# Fitting a nanobody to a mollusc phosphodiesterase

How does a binder grip a surface whose hydrophobic patches lie among charges of both signs? The target, a mollusc phosphodiesterase or possibly one domain of it, poses that problem across strands, helices and loops. A partner must cover the nonpolar side chains without burying polar groups unpaired.

The target sequence: MGNGSSFEQAKTVFLEINGKEEKIIFSRHTSSRDIHELIAQAANVNKHAIITLRDRNGAHVSVSPTMPQNTSANPYKVHAKDPPAPTGKI

The starting binder, a 118-residue nanobody: EVQLQESGGGLVQAGGSLRLSCAASGSTSRILFTGWYRQAPGKQREVVAVIHSNGLTVYVDSVKGRFTISRDNAKNTVYLQMNSLKPEDTAVYYCNVNLGGSRNPEEWGKGTLVTVSS

A model of the two together, with the target as the first chain:
Amino acid sequence: MGNGSSFEQAKTVFLEINGKEEKIIFSRHTSSRDIHELIAQAANVNKHAIITLRDRNGAHVSVSPTMPQNTSANPYKVHAKDPPAPTGKI
Amino acid sequence: EVQLQESGGGLVQAGGSLRLSCAASGSTSRILFTGWYRQAPGKQREVVAVIHSNGLTVYVDSVKGRFTISRDNAKNTVYLQMNSLKPEDTAVYYCNVNLGGSRNPEEWGKGTLVTVSS
């Protein structure tokens, strides 16, 4: 029997944002940019915010469609900060 | 609190189409995403399609290209347009909303049965 995982087409990722638990759902076809925007939306920050994810051991987790699925007991900790100010832009 | 009312299920021949509706009422302003899930007899409930409040959609591969999830913000209603239906799509379809917050609450509808005959 071919092995697609029970969640092969949709992945739920649990986040801790400012002490609150949130979750996002996406597929392997969702771009890293779109996943970043989902995290920014859940964190109620600008979509251009710099976002860092860390697992329970403090290791960096890359924002990508291939990021590991986790559980609500072990959410990825989210830190978001303002993007650098744009220079000479409009 | 959010209340969900699904509608649009029924019996349809293979190759046919149905549109499911999920009308949300109550405290809808904090909905982060709305999803359609389904449960066939003897199987666990699985996600089918999700629409996020920013408009991003997610589909499982088995329905991609055949099903379309959409939202009418004026009616607080999310739709699932199901085309090219197959007997394998037979299930109870549930609407679910995820509400942002400290406990990340969700609400489920009561479900609507879709039967696809060959």

Numbering is sequential along each chain, with no antibody scheme applied. All structures here are models, and every effect on binding comes from a computed interface score rather than an experiment.

At the start, the binder's CDR2 loop lies across target Ile25, Phe26, Leu38 and Gln41, and CDR1 residue Phe33 meets target Lys23 and Ile25. CDR3 reaches target Glu22 and Lys23, while framework residue Asp61 engages target Arg28 and His29. Each design makes replacements in the template, the best binder so far, and is compared with it.

## L56R/G101E

Q: What happens when L56R and G101E add charges to CDR2 and CDR3?

A: Predicted affinity falls sharply, and no reliable pose emerges. In the template, binder Leu56 rests against target Asp34 and Leu38, and the Gly101 backbone hydrogen-bonds to target Glu22. Arginine may suit that leucine poorly, or the new glutamate may be repelled by Glu22.

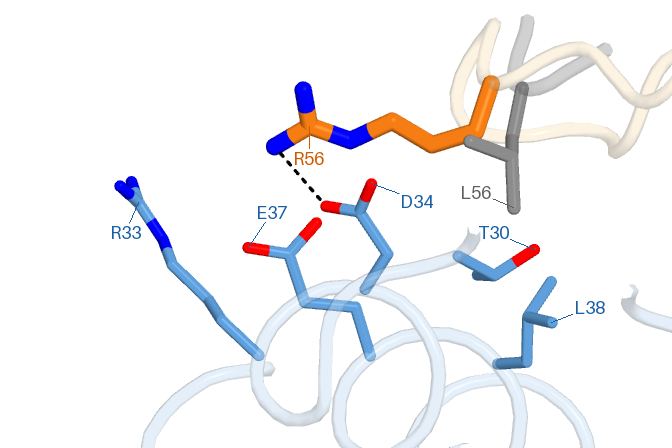
L56R near target Asp34, Glu37 and Leu38, with the old side chain gray, the new one orange and target residues blue. Here and below, any dashes link polar atoms that lie close in one sampled model; a bond that most other predictions lack is treated as absent in the text.

## S53N/Y59F

Q: How does the CDR2 pair S53N/Y59F fare?

A: It scores below the template. Binder Ser53 hydrogen-bonds to target Gln41, which asparagine only brushes. Either ring at position 59 just grazes target Gln9. Binder Leu32 gains contact with Gln41, but the salt bridge from binder Asp61 to target Arg28 disappears, so lost polar pairings may explain the decline.

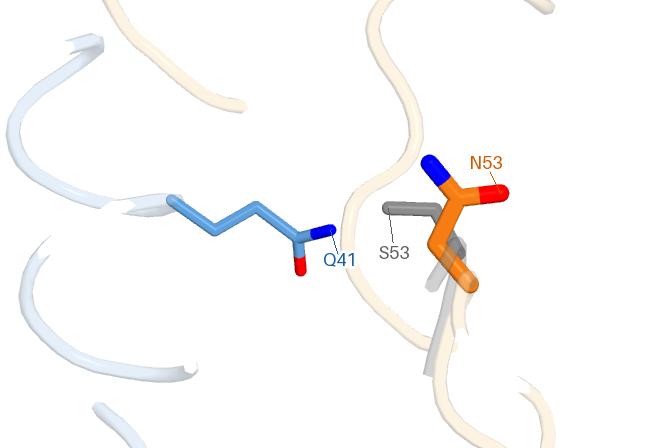
S53N beside target Gln41.

## L32Q/N54F

Q: What comes of L32Q in CDR1 with N54F in CDR2?

A: The design scores far below the template and cannot be placed with confidence. Binder Leu32 has only a glancing contact with target Glu22 to lose, whereas Asn54 sits against target Gln41. A bulky nonpolar ring may fit badly there, though neither replacement is tested alone.

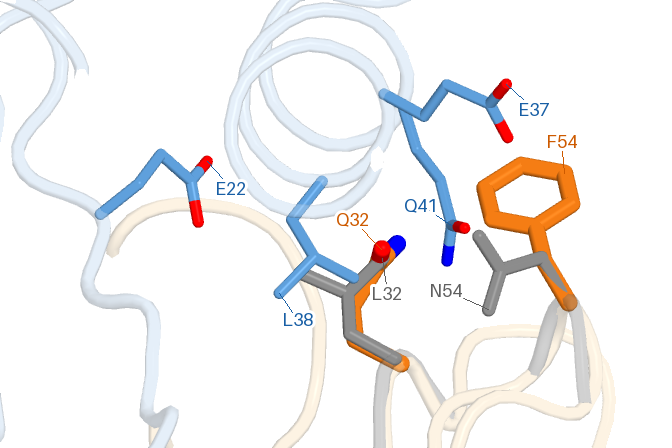
N54F and L32Q overlaid on the template's pose, with target Glu22, Leu38 and Gln41.

## H52Y/N104F

Q: What do H52Y in CDR2 and N104F in CDR3 do together?

A: Predicted affinity drops steeply, leaving no dependable pose. Binder His52 hydrogen-bonds to the backbone of target Ile25 and contacts both Ile25 and Leu38. Binder Asn104 has no stable partner in the template. These contacts cannot show which replacement is responsible.

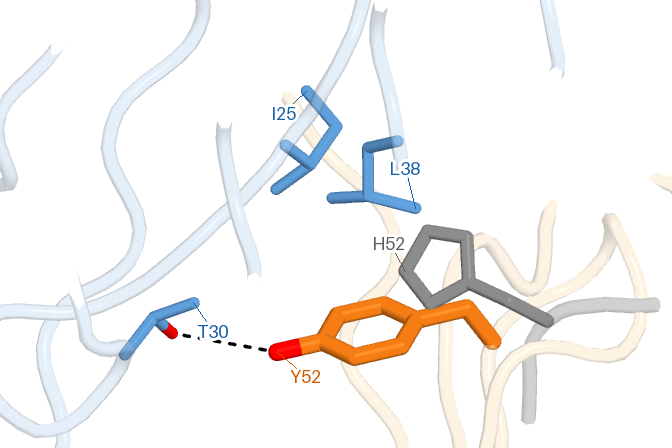
H52Y with target Ile25, Thr30 and Leu38.

## N98I/N104W

Q: How does CDR3 respond to N98I/N104W?

A: The result scores far below the template, with its placement uncertain. Binder Asn98 lies against target Lys23, while Asn104 makes no lasting contact. Two hydrophobic replacements may be a poor match for this charged stretch of the target, or they may reshape the loop.

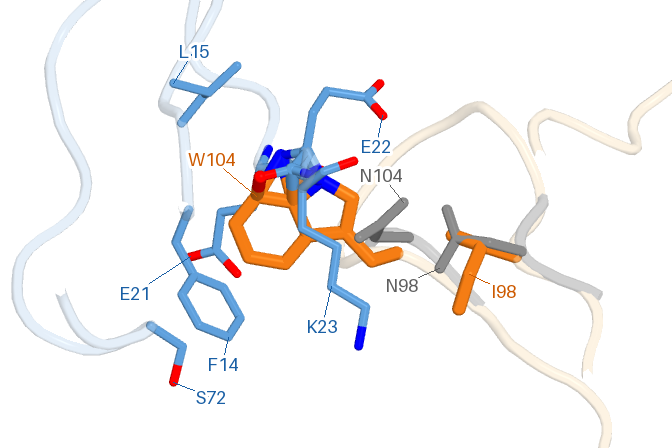
N104W and N98I near target Phe14, Glu21, Glu22 and Lys23.

## V58I/Y59F

Q: Where do the conservative CDR2 replacements V58I/Y59F lead?

A: Predicted affinity falls. Binder Ile58 meets target Phe26 as valine does, and Phe59 skims target Glu8 instead of Gln9. Binder Leu32 picks up target Gln41, but Val60 leaves target Gln9 and Asp61 loses its salt bridge to target Arg28. Both Y59F designs break that bridge, which suggests a shared cause without proving one.

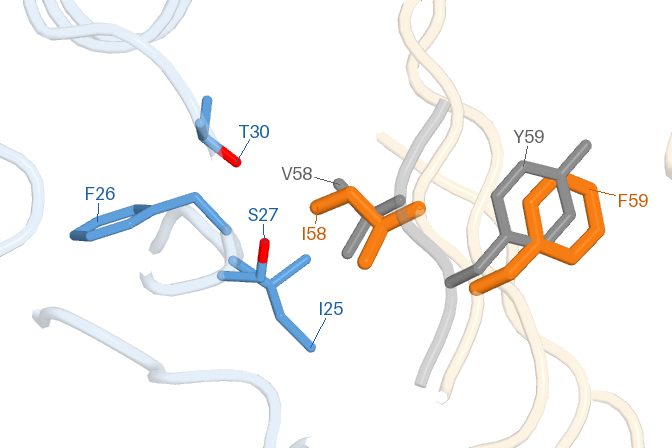
V58I and Y59F with target Ile25, Phe26 and Ser27.

## L56I/R103G

Q: What follows from L56I in CDR2 and R103G in CDR3?

A: Predicted affinity rises, and this design becomes the template. Binder Ile56 keeps leucine's contacts with target Asp34 and Leu38. Arg103 has no steady partner, but the glycine replacing it forms a backbone hydrogen bond to target Glu21. Binder Asn104 now settles against target Lys23, and Asn54 adds a backbone hydrogen bond to target Gln41. Glycine's flexibility may let CDR3 lie closer, although Ile56 could share the credit.

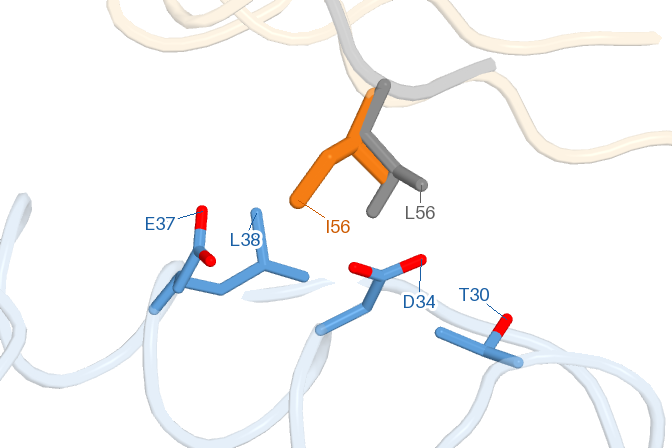
L56I with target Asp34, Glu37 and Leu38.

## H52L/G100Y

Q: What is the effect of H52L in CDR2 with G100Y in CDR3?

A: The design scores far below the new template and yields no trustworthy pose. Leucine cannot supply a side-chain hydrogen bond to the target Ile25 backbone in place of binder His52. Binder Gly100 only skims target Glu21 and Glu22, but a tyrosine there might crowd the loop.

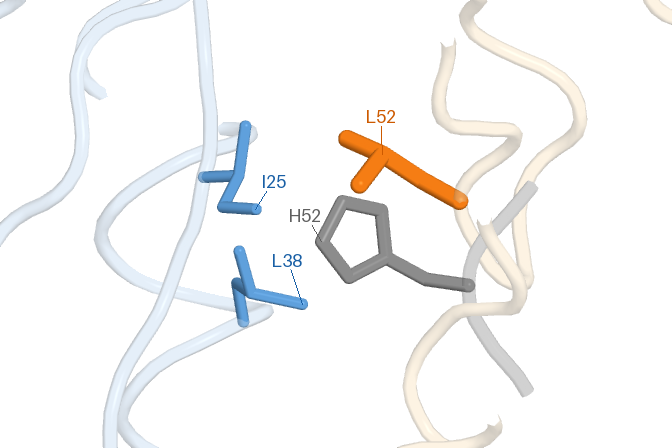
H52L beside target Ile25 and Leu38.

## F33L/V50L

Q: How do leucines serve in F33L/V50L, in CDR1 and CDR2?

A: Predicted affinity falls a long way. In the template, binder Phe33 and Val50 both press on target Ile25, with Phe33 also covering Lys23. The leucines make only glancing contacts, and the pose shifts. Binder His52 loses its packing on Ile25, Asn54 its backbone bond to target Gln41, and Asn98 its contact with Lys23. Shape appears to matter here as well as hydrophobicity.

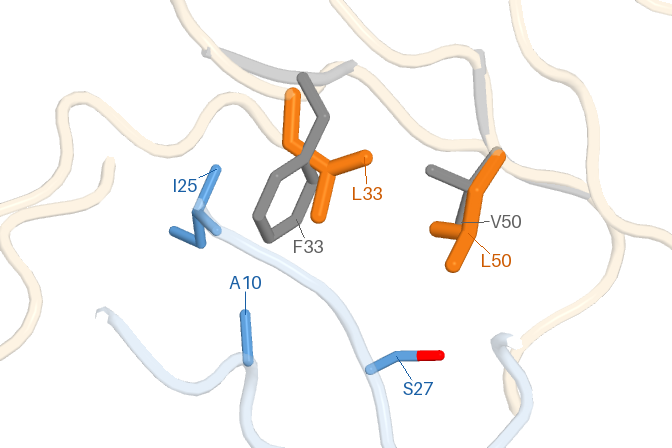
F33L and V50L with target Ala10, Ile25 and Ser27, the old binder overlaid on the new pose.

## S53I/N104K

Q: What results from S53I in CDR2 alongside N104K in CDR3?

A: It scores below the template. Binder Ile53 touches target Gln41 without serine's hydrogen bond. In this template, binder Asn104 nestles against target Phe14 and Lys23 and bonds to the Lys23 backbone, whereas lysine finds no stable partner. The backbone bonds from binder Gly101 and Gly103 to target Glu22 and Glu21 also vanish, suggesting that CDR3 loosens.

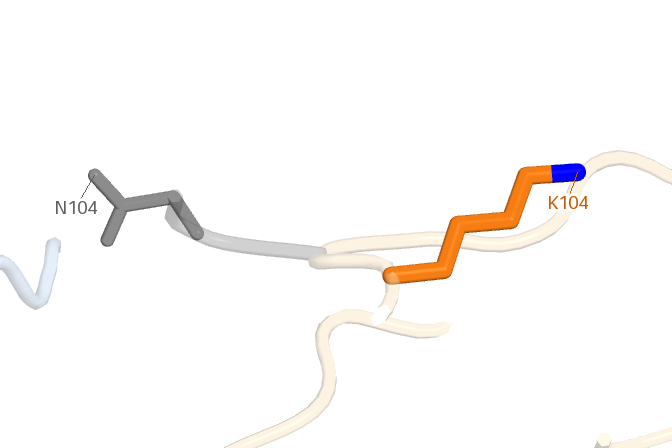
N104K, with the old binder overlaid on the new pose and no target residue close enough to draw.

## N54S/V58Q

Q: What do the polar CDR2 replacements N54S/V58Q bring?

A: A large fall in predicted affinity, with no convincing pose. Binder Asn54 lies against target Gln41 and bonds to it through the backbone, while Val58 contacts target Phe26 and Ser27. Serine may cover too little of Gln41, and glutamine may bury an unpaired amide beside Phe26.

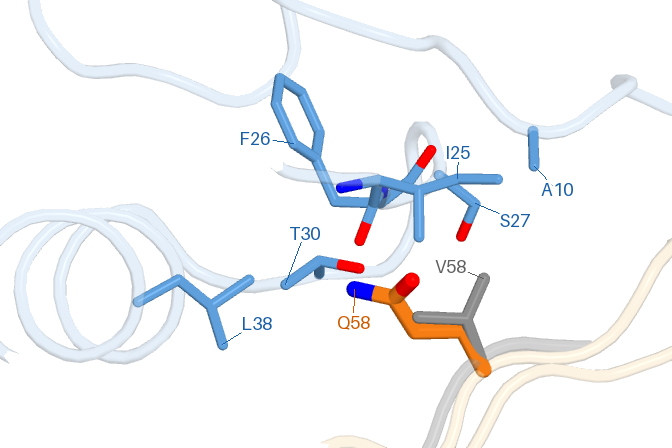
V58Q overlaid on the template's pose, with target Ile25, Phe26 and Ser27.

## F33Y/N104G

Q: How does F33Y in CDR1 combine with N104G in CDR3?

A: Predicted affinity falls. Binder Tyr33 holds target Ile25 but gives up Lys23, and Gly104 retains none of asparagine's steady contacts. Binder Asn98 also leaves Lys23, and Gly103 loses its bond to target Glu21. A weaker hold around Lys23 is a plausible cause, with both replacements implicated.

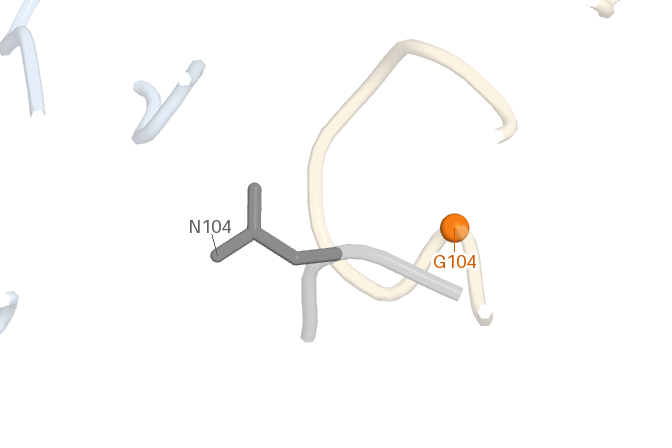
N104G, with the old binder overlaid on the new pose and no target residue within drawing range.

## H52Y/S53R

Q: What happens with the neighboring CDR2 replacements H52Y/S53R?

A: The design scores above the template and takes its place. Binder Tyr52 keeps the hydrogen bond to the target Ile25 backbone and the contact with Leu38, while Arg53 makes a backbone hydrogen bond with target Gln41. Binder Asn98 slips off target Lys23, but Ile56 reaches target Glu37, Tyr59 gains a backbone bond to target Ser27, and Lys64 meets target His29. CDR2 seems better seated overall. The earlier loss with H52Y therefore probably reflects N104F or the different template.

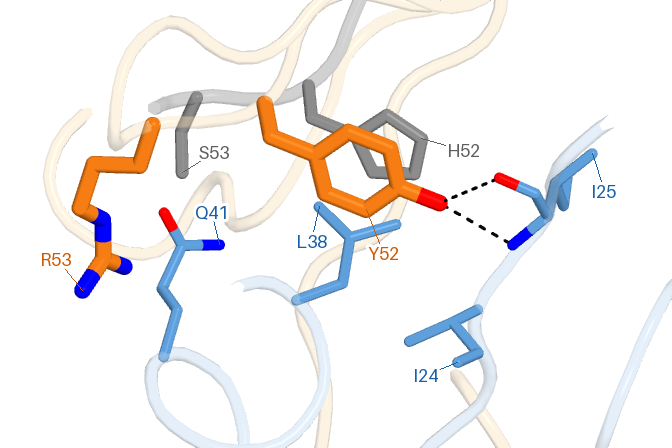
H52Y and S53R with target Ile24, Ile25, Leu38 and Gln41.

## Y52T/G103Y

Q: What does Y52T in CDR2 do when paired with G103Y in CDR3?

A: Predicted affinity drops far below the template's. Binder Thr52 still contacts target Leu38 but loses the bond to the Ile25 backbone, probably because it is too short. Binder Tyr59 also loses its bond to target Ser27. Tyr103 offers nothing in return, merely brushing target Glu21 as Gly103 now does.

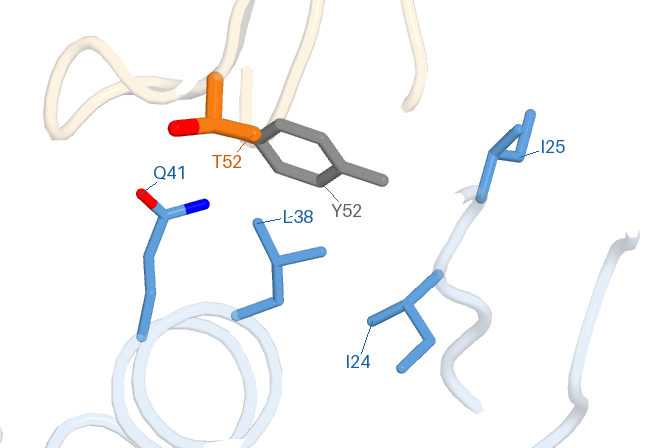
Y52T with target Ile25, Leu38 and Gln41.

## Y59G/N98H

Q: How do Y59G in CDR2 and N98H in CDR3 compare with the template?

A: They score about level with it, so the template stays. Binder Gly59 loses the backbone bond to target Ser27, and Asn104 loses its packing on target Lys23. Binder His98, however, hydrogen-bonds to target Glu22 and lies against Lys23, which Asn98 only grazes. The gains and losses may cancel.

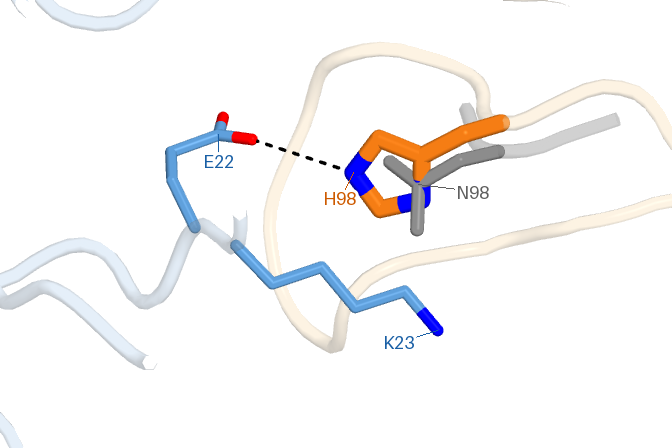
N98H beside target Glu22 and Lys23.

## N54Q/G100H

Q: What comes of N54Q in CDR2 with G100H in CDR3?

A: The design scores below the template. Binder Asn54 now hydrogen-bonds to target Gln41 through both backbone and side chain, while the longer glutamine only rests against it. His100, like glycine, hardly meets target Glu22, and binder Gly101 loses its bond to that residue. An amide apparently needs the proper reach as well as the proper chemistry.

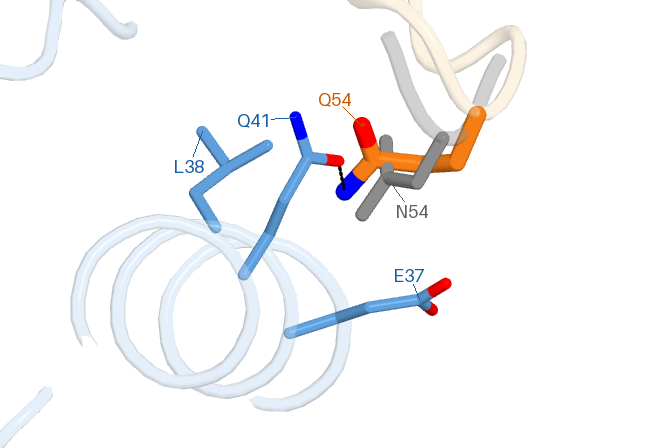
N54Q with target Glu37, Leu38 and Gln41.

## Y52S/G103N

Q: Where does Y52S in CDR2 with G103N in CDR3 land?

A: Far below the template in predicted affinity. Binder Ser52 loses the bond to the target Ile25 backbone and scarcely reaches Leu38, while Asn103 only grazes target Glu21. Binder Phe33 slides from Ile25 to target Ile24, Ile56 leaves target Glu37, and Tyr59 releases target Ser27, although Asn98 regains target Lys23. Removing the ring may unseat CDR2.

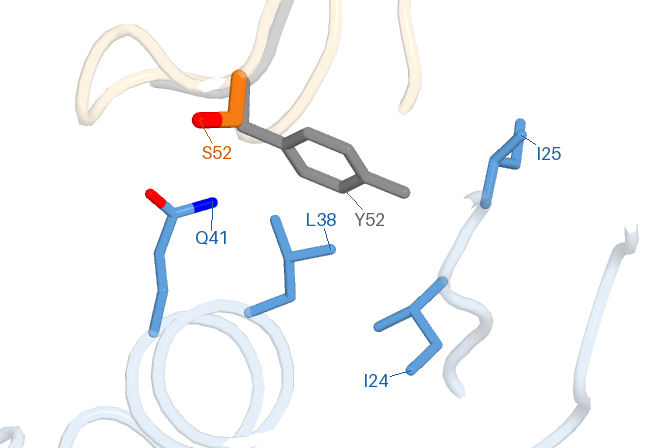
Y52S with target Ile24, Ile25, Leu38 and Gln41.

## N54P/G103D

Q: What is the outcome of N54P in CDR2 and G103D in CDR3?

A: Predicted affinity falls. Binder Pro54 touches target Gln41 without hydrogen-bonding, consistent with its lack of a polar side chain or backbone NH. Binder Asp103 makes no lasting contact, perhaps repelled by target Glu21, and Tyr59 loses its bond to target Ser27.

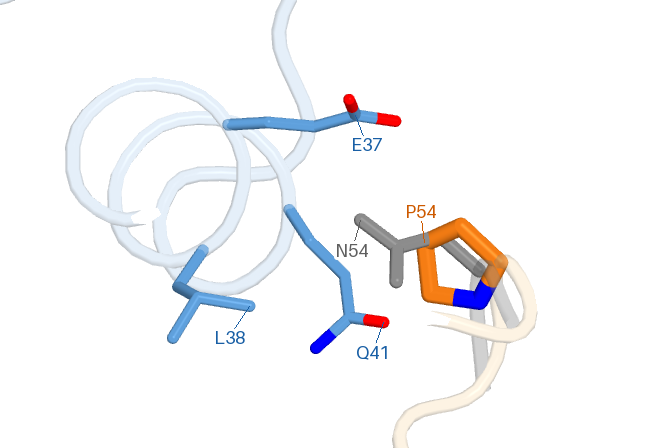
N54P with target Glu37, Leu38 and Gln41.

## Y52M/G101Y

Q: How does the binder take Y52M in CDR2 with G101Y in CDR3?

A: It scores far below the template, and its pose is unresolved. Methionine could pack against target Leu38 but lacks tyrosine's hydroxyl for bonding to the Ile25 backbone. Tyrosine at binder position 101 may also disturb the backbone geometry that lets glycine bond to target Glu22.

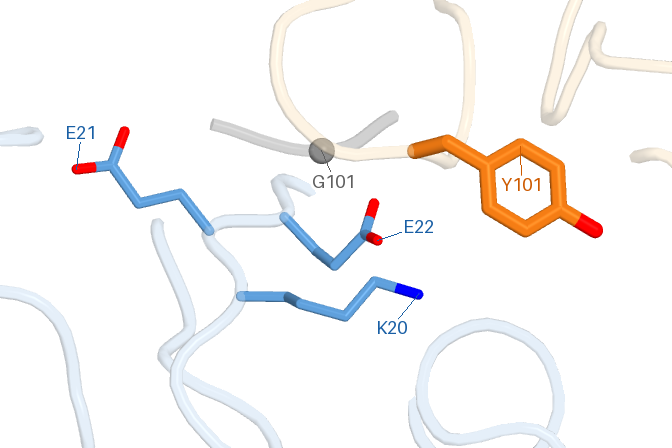
G101Y overlaid on the template's pose, with target Lys20, Glu21 and Glu22.

## The resulting binder

The best design carries H52Y/S53R/L56I/R103G. Its predicted affinity is far above the starting binder's, and its interface is modelled with confidence.

Its sequence: EVQLQESGGGLVQAGGSLRLSCAASGSTSRILFTGWYRQAPGKQREVVAVIYRNGITVYVDSVKGRFTISRDNAKNTVYLQMNSLKPEDTAVYYCNVNLGGSGNPEEWGKGTLVTVSS

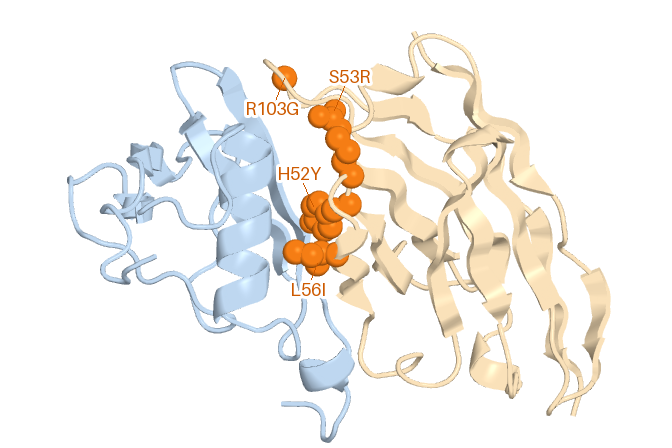
The whole final complex, with the target pale blue, the binder pale orange and side chains that differ from the start as orange spheres.

## What this target wants

The predictions favor closely fitted nonpolar side chains bordered by hydrogen bonds, many involving backbone atoms. Binder Phe33 and Val50 cover target Ile25, Ile56 meets target Leu38, and Val58 meets target Phe26. Position 52 does best with a ring that can both contact Leu38 and hydrogen-bond to the Ile25 backbone. Target Gln41 is held by binder Arg53 and the short amide of Asn54.

At the edges, binder Asp61 pairs with target Arg28, and binder Glu106 with target Lys23. CDR3 is favored with glycines at 100, 101 and 103 and asparagine at 104, lying along target Glu21 to Lys23.

The predictions argue against small or aliphatic residues at binder position 52, replacing Asn54 or Asn104, reshaping the packing around target Ile25, and adding bulk or negative charge at the CDR3 glycines. Because every replacement comes paired with another, each of these preferences remains an inference.